The target is a carbohydrate-binding protein from Gammaproteobacteria.

Target sequence: MSVLLGAIELPGDLRWADEFAWGPVASQVEVACNGALWVEESAQLAGRPITLESGTDAYGHWAVVSRQTVEALWTLASAPLAAPLVLVLEDGRTFNVRFRHGDGAALEATPIVHIAPHVAGDLYHITIRLLQV

Starting antibody Fv, numbered sequentially along each chain: VH: DVQLQESGPSLVKPSQTLSLTCSVTGDSISRGYWSWIRKFPGNRLEYMGYVTNTGYADYNPSLKSRISITRDTSKNQYYLDLNSVTTEDTATYYCANISLFYWGQGTLVTVSA VL: DIVLTQSPATLSVTPGNSVSLSCRASQSIHDFLHWYQQKSHESPRLLIKYASTLMSGIPSRFRGRGRGTRFRLSINSVETEDFGMYFCQQALFQLPTFGGGTKLEIK

In silico complex, binder last:
Amino acid sequence: MSVLLGAIELPGDLRWADEFAWGPVASQVEVACNGALWVEESAQLAGRPITLESGTDAYGHWAVVSRQTVEALWTLASAPLAAPLVLVLEDGRTFNVRFRHGDGAALEATPIVHIAPHVAGDLYHITIRLLQV
Amino acid sequence: DVQLQESGPSLVKPSQTLSLTCSVTGDSISRGYWSWIRKFPGNRLEYMGYVTNTGYADYNPSLKSRISITRDTSKNQYYLDLNSVTTEDTATYYCANISLFYWGQGTLVTVSA
Amino acid sequence: DIVLTQSPATLSVTPGNSVSLSCRASQSIHDFLHWYQQKSHESPRLLIKYASTLMSGIPSRFRGRGRGTRFRLSINSVETEDFGMYFCQQALFQLPTFGGGTKLEIK
């Protein structure tokens, strides 16, 4: 199964690096002057980060993409105020997302090997930073 | 096999609201962009907007002030409401999911007094 | 907005001859372009997805090519069933947009 970001097909083995690193409950705890605890909590309804990345292990590189795919991703990530995209994960979970800017580049792509000149089939490691909306 | 079918009135008076329903069979409204597209008499196609499985919608800027696209996942249907129609809204209206390449048969809606 | 400009607007051809239809995008859409055929009173029929991938059931006389901003649809040896409207559609940017169409008609 593959991952879909809008019309762009991505490897299904991309890792959701921050799947369980986000706090779905906002909590504020205060200690009153009398020593009592005050706790307020609410559900966070949007703004969940979705960071997808490729990697390397003992058996090689996984979830790498072609230079053509990187260029398409770059084109979308470079469009300010673009409409949200539908992200479909390999297991069918579906999110409305935007590229996430501000805590790193929305797209990072590094080639697997040093190659010159660059061609459309060159393979890259990627990190895609998205934000659920 | 996935089928999309439009239903609704074929004649609407100016200034009224055009309301159409798309019934989807063979797939659930849980993936992709569930869209309305119209073809004008001069054979120009216009993408009107979409709704997603979460209810998020986005619309063509030219229609944004008067269009609403919604869905009911329990009925596996999605809907078009186009307010304040004029004769320029006369067109064949299609429901479609063009990311999955599904199209309905189309329904001609004429706006006239 | 991505503007797709199709040319020519009308193309008259005798069956058996070959034709080529053009679609130009206002900015690069890589290969995220689809070609549709639409005959009178029918829904659009997808011919070619992603610039060059021929859909199942579409005759091999149809051929798509292009990348970036310039795309072409070729029909070798036009048959009478091929007459109708042809539209290109970009799929990279939201919202999708369509070209103005090319009418293929009998000479």

All structures and effects are computed rather than measured, with each effect resting on how a structure prediction model scores the interface.

The first candidate carries H:G32N in CDR-H1, and computed binding goes up (H: and L: mark the binder's heavy and light chains; target residues have no prefix). The glycine only grazes V86, whereas the asparagine hydrogen bonds through its backbone to T94, on a target strand. Nearby, H:Y50 gains packing against V86 and a hydrogen bond to N96. In exchange, H:Y33 loses its hydrogen bond to the V86 backbone, H:T54 loses its bond to N96, and H:N53 stops packing against T94. The benefit may therefore come from a reseating of the heavy-chain loops once the flexible glycine is replaced. This candidate becomes the working design.

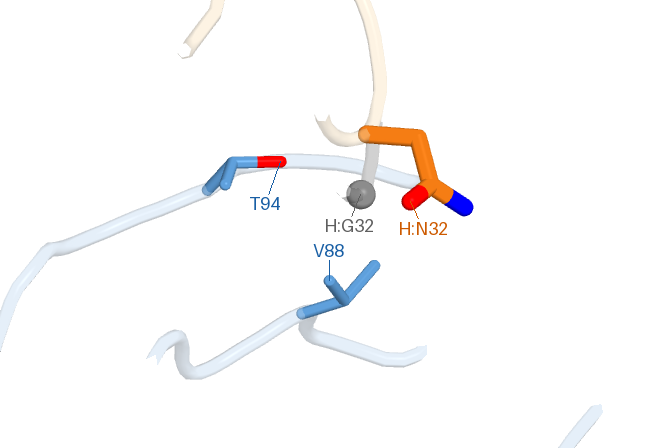
H:G32N beside target V88 and T94, with the old binder laid onto the new pose; close-ups show the old side chain in gray, the new one in orange and target residues in blue. Throughout, dashed lines are the polar contacts of just the one model drawn; only those that persist from model to model count as bonds in the text.

With H:T54D in CDR-H2, predicted affinity decreases sharply. The threonine has no stable target contact in the working design, and the model cannot place the variant with confidence, so contacts do not explain the loss. One possibility is that a charged carboxylate is costly to desolvate so close to the target's strands. H:T54 is kept.

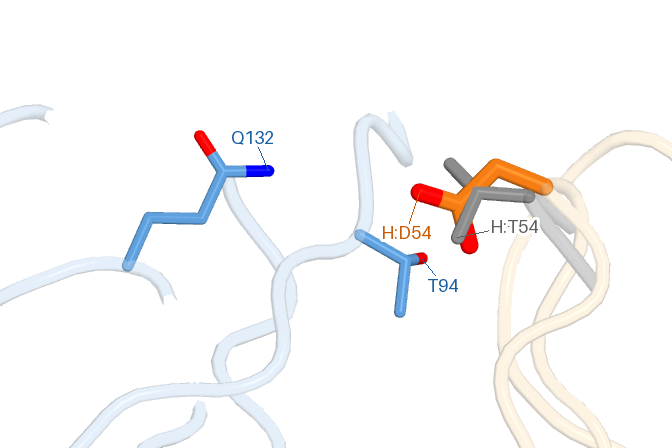
H:T54D with target T94 and Q132.

The neighboring substitution H:N53W is predicted to bind far worse than the working design. The asparagine lies just within reach of T94, and no reliable complex emerges for the tryptophan. A large indole may not fit where a small polar side chain skirts the strand, and the substitution is dropped.

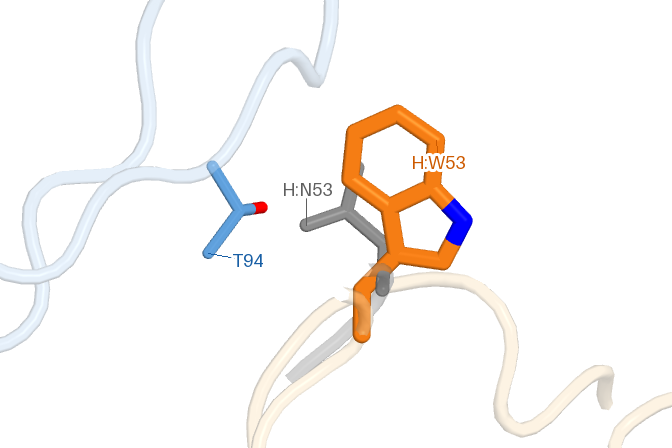
H:N53W with target T94.

Back in CDR-H1, H:Y33D comes out far behind in the prediction. The tyrosine rests against V86, a nonpolar strand residue. The variant's pose is uncertain, but a short, charged aspartate would be a poor replacement for an aromatic ring covering a valine. The working design retains H:Y33.

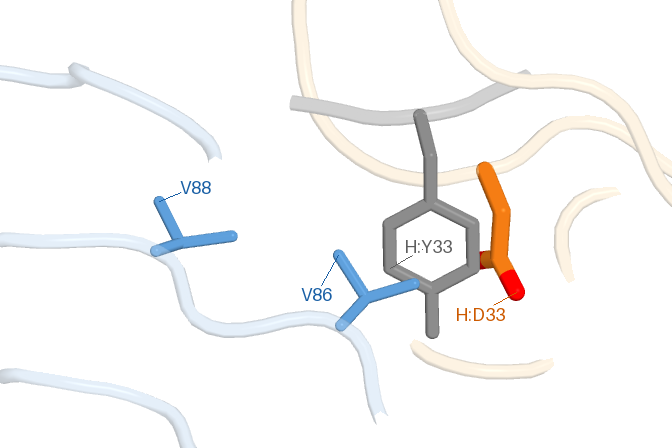
H:Y33D with target V86 and V88.

The candidate with L:Q94V in CDR-L3 is markedly inferior by the score. The glutamine makes only glancing contact with A83, P84, L85 and V86, which hardly accounts for so large an effect, and the valine variant has no dependable pose. Valine is shorter, branches near the backbone and lacks an amide, so reach or hydrogen-bonding capacity may matter here. L:Q94 stays.

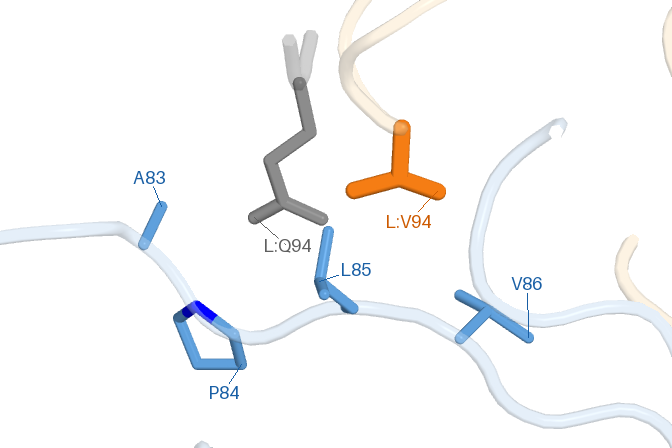
L:Q94V laid onto the earlier design's pose, with target A83, P84, L85 and V86.

Computed binding goes down steeply with L:F93H, in the same loop. The phenylalanine lies against T75 and L76 on a target helix, while the histidine's contacts cannot be assigned with confidence. A smaller, more polar ring is plausibly a weaker partner for the leucine, and the substitution is not carried forward.

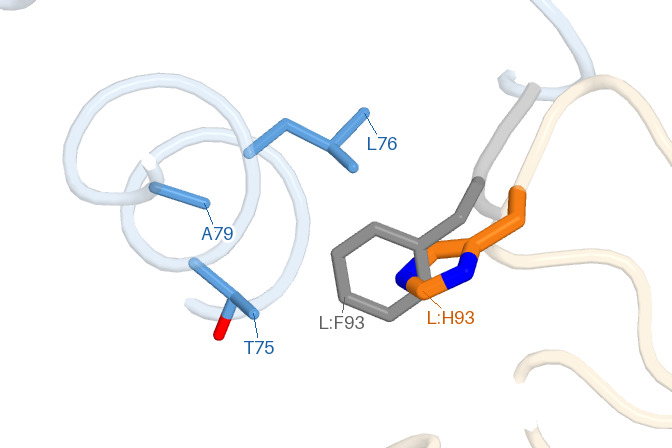
L:F93H with target T75, L76 and A79.

The pair L:H30Y + L:A91G, in CDR-L1 and CDR-L3, comes out ahead in the prediction. Like the histidine, L:Y30 packs against E71 and A72 and hydrogen bonds to T75, but it also reaches Q68, extending its coverage along the helix. Position L:91 only brushes A7 as either alanine or glycine.

The heavy chain adjusts as well. H:N32 now packs against V88 and H:T52 against V86, and H:N53 hydrogen bonds to the T94 backbone. Meanwhile H:Y50 gives up its packing with V86 and its bond to N96, and H:Y56 no longer rests on N96. The tyrosine's longer reach is a reasonable explanation for the gain, although neither substitution is tested alone. Both enter the working design.

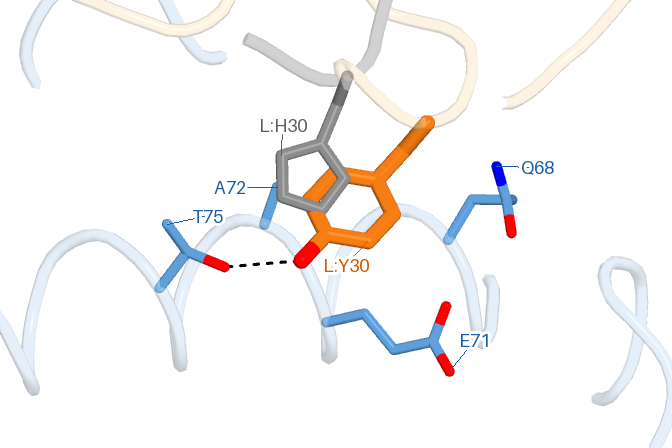
L:H30Y with target Q68, E71, A72 and T75.

Combining H:Y33H + H:S99A, in CDR-H1 and CDR-H3, greatly decreases predicted affinity. Before the change, H:Y33 covers V86 and H:S99 lightly touches L4 and G6; afterward, the binder's placement is unreliable. The two effects cannot be separated, though the result fits the suggestion from H:Y33D that V86 favors a large, mostly nonpolar partner. Neither substitution is kept.

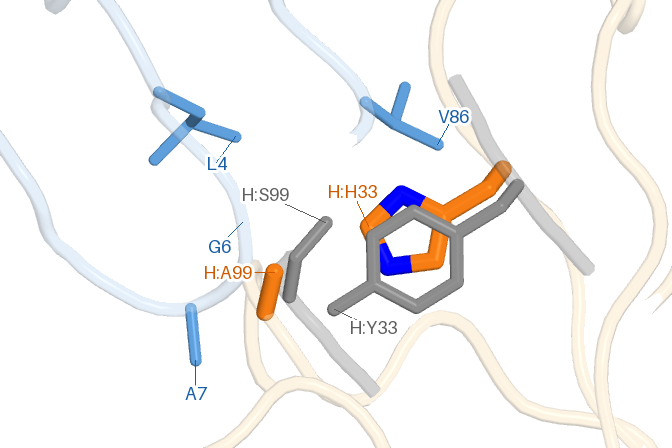
H:Y33H + H:S99A with target L4, G6, A7 and V86.

The candidate H:S30G + H:Y50R, spanning CDR-H1 and CDR-H2, is predicted to bind much worse. The original residues have only marginal contacts, H:S30 with T94 and H:Y50 with P84, and the variant gives no trustworthy pose, leaving the cause open. Glycine could loosen its loop, or arginine could bring an unpaired charge near a nonpolar patch. The working design is unchanged.

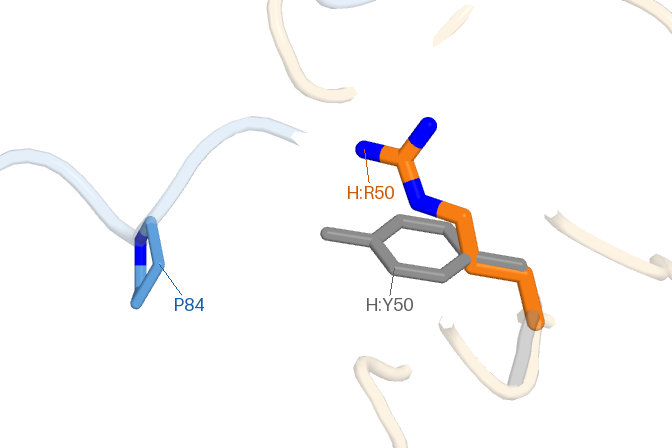
H:Y50R laid onto the earlier design's pose, with target P84.

With L:Y30W + L:G91I, computed binding goes down by a wide margin. L:Y30 spans Q68, E71 and A72 and bonds to T75, while L:G91 just meets A7; the replacements cannot be positioned reliably. Both add bulk, and tryptophan also removes the hydroxyl, so crowding at either site or a lost hydrogen bond could be responsible. L:Y30 and L:G91 remain.

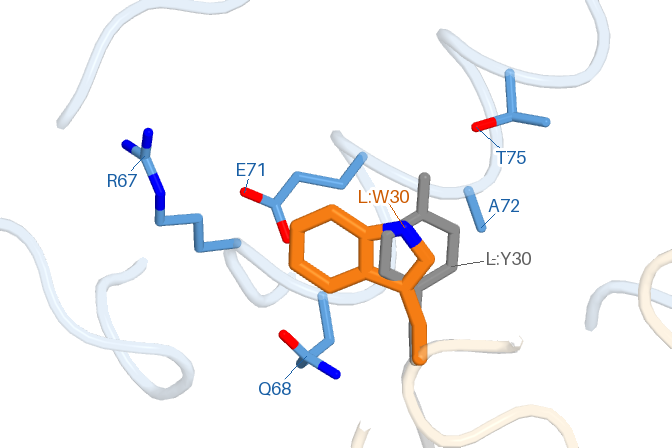
L:Y30W laid onto the earlier design's pose, with target R67, Q68, E71, A72 and T75.

In CDR-H3, H:I98F is far inferior to the working design by the score. The isoleucine makes no consistent contact with the target and the variant's pose is uncertain, so the interface offers no direct explanation. The larger ring might disturb packing within the antibody itself. The candidate is set aside.

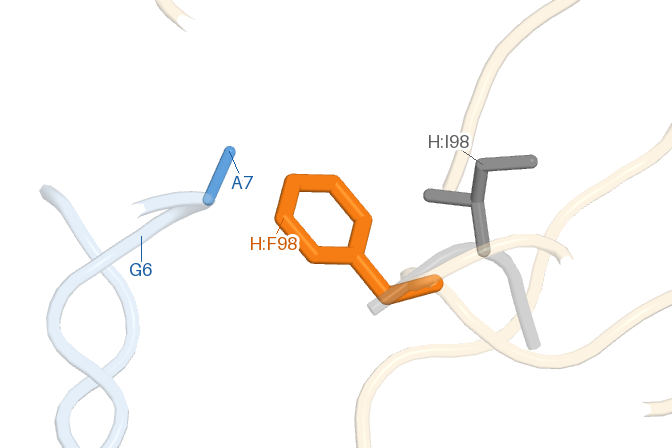
H:I98F laid onto the earlier design's pose, with target G6 and A7.

The pair H:R31L + L:K49N finishes a long way behind in the prediction. H:R31, in CDR-H1, lies against G92, and the framework residue L:K49 forms a salt bridge with E9. No confident complex is obtained with both positive charges removed. Asparagine cannot maintain the salt bridge, which is a plausible cost, but the leucine may also contribute. Both original residues are retained.

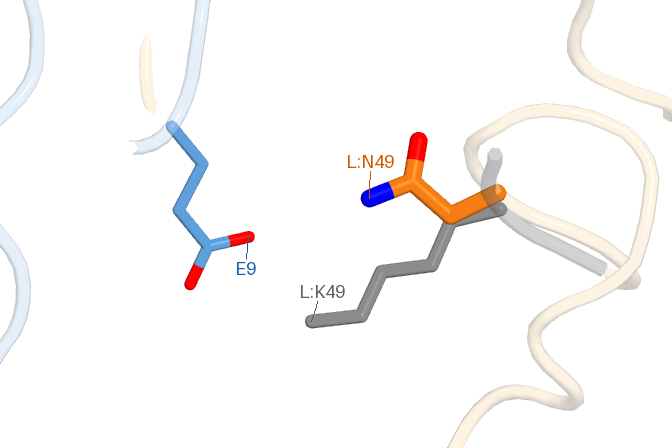
L:K49N laid onto the earlier design's pose, with target E9.

Predicted affinity decreases strongly with L:F32K in CDR-L1. The phenylalanine contacts I8 on a strand and T69 and A72 on the helix, bridging the two elements. The lysine variant is not placed with any certainty, but a flexible, charged side chain probably suits this largely nonpolar patch less well than a flat ring does. L:F32 is kept.

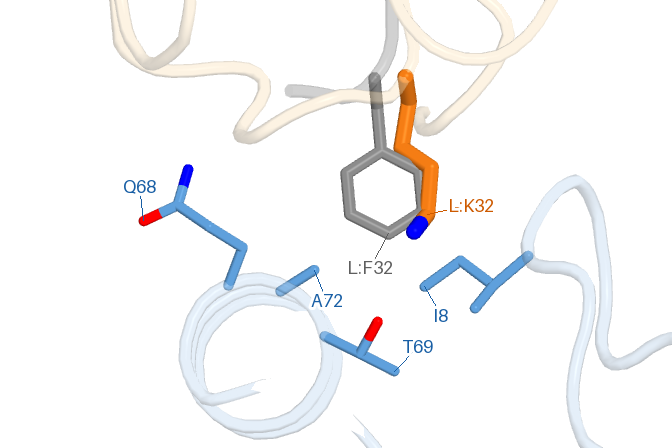
L:F32K with target I8, Q68, T69 and A72.

The adjacent substitution L:D31S is predicted to bind better. Serine preserves the aspartate's packing against Q68 and adds a hydrogen bond to it from the binder's backbone. Because the new bond uses the main chain, the smaller, neutral side chain may act indirectly, letting CDR-L1 settle against the helix. L:D31S joins the working design.

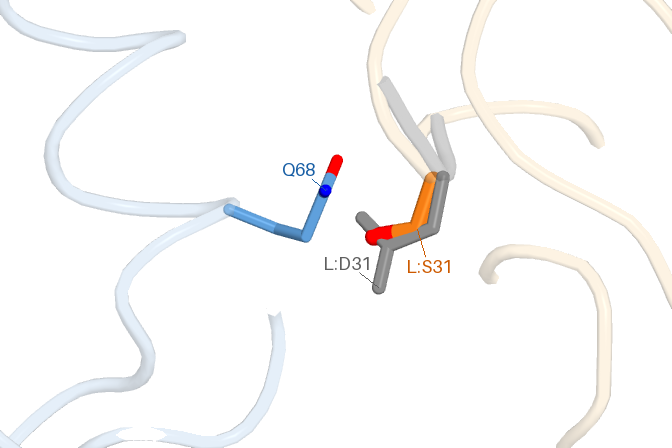
L:D31S with target Q68.

On this updated background H:I98F is tried again, and computed binding goes down sharply. As before, the isoleucine has no persistent target contact and the variant lacks a dependable pose. The repeat suggests a structural role that target contacts do not reveal, and H:I98 stays.

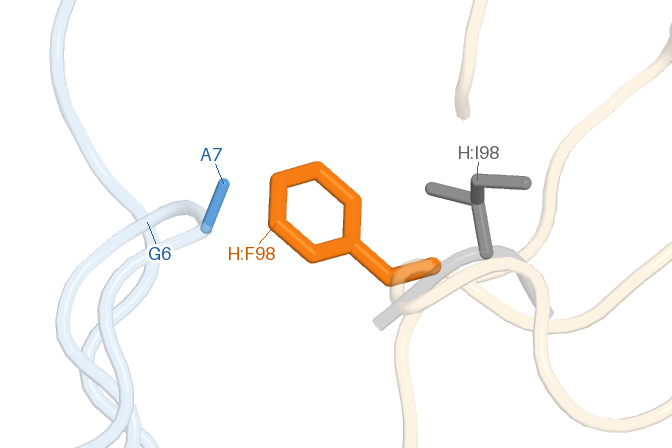
H:I98F overlaid on the earlier design's pose, alongside target G6 and A7.

The best design overall carries H:G32N + L:H30Y + L:D31S + L:A91G. It is predicted to bind far better than the starting design, and its interface is modelled with moderate confidence.

Final sequence: VH: DVQLQESGPSLVKPSQTLSLTCSVTGDSISRNYWSWIRKFPGNRLEYMGYVTNTGYADYNPSLKSRISITRDTSKNQYYLDLNSVTTEDTATYYCANISLFYWGQGTLVTVSA VL: DIVLTQSPATLSVTPGNSVSLSCRASQSIYSFLHWYQQKSHESPRLLIKYASTLMSGIPSRFRGRGRGTRFRLSINSVETEDFGMYFCQQGLFQLPTFGGGTKLEIK

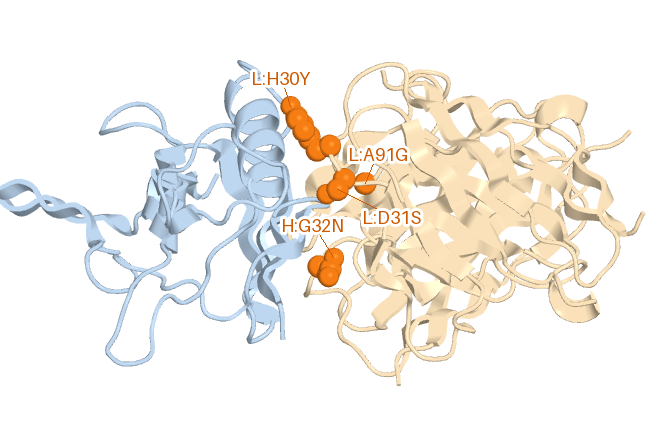
The whole final complex, with the target in pale blue, the binder in pale orange and the side chains that differ from the start as orange spheres.

The predictions favor a binder that covers both the target's helix and its neighboring strands. Along the helix, they favor aromatic light-chain residues: a tyrosine at L:30 that spans Q68, E71 and A72 and bonds to T75, a phenylalanine at L:32 against I8, T69 and A72, and another at L:93 against L76. L:L92 adds nonpolar contact with A72, and a small, neutral serine at L:31 suits Q68. Glycine at L:91 is supported only in combination with L:Y30.

On the strands, the favored arrangement places the H:Y33 ring on V86 among compact polar residues, with H:N32 and H:N53 bonding to T94, and H:T52 and H:T54 to N96. In the final model L:Q94 also bonds to the V86 backbone, H:Y56 covers P84, and E9 is held by a salt bridge from L:K49 and by packing and a hydrogen bond from L:Y50.

The predictions disfavor charged or more polar replacements for the rings at H:33, L:32 and L:93, as well as aspartate at H:54, valine at L:94, and bulky aromatics at H:53 or H:98. Several of these positions have little or no target contact when substituted, so sparse contact should not be read as room for change.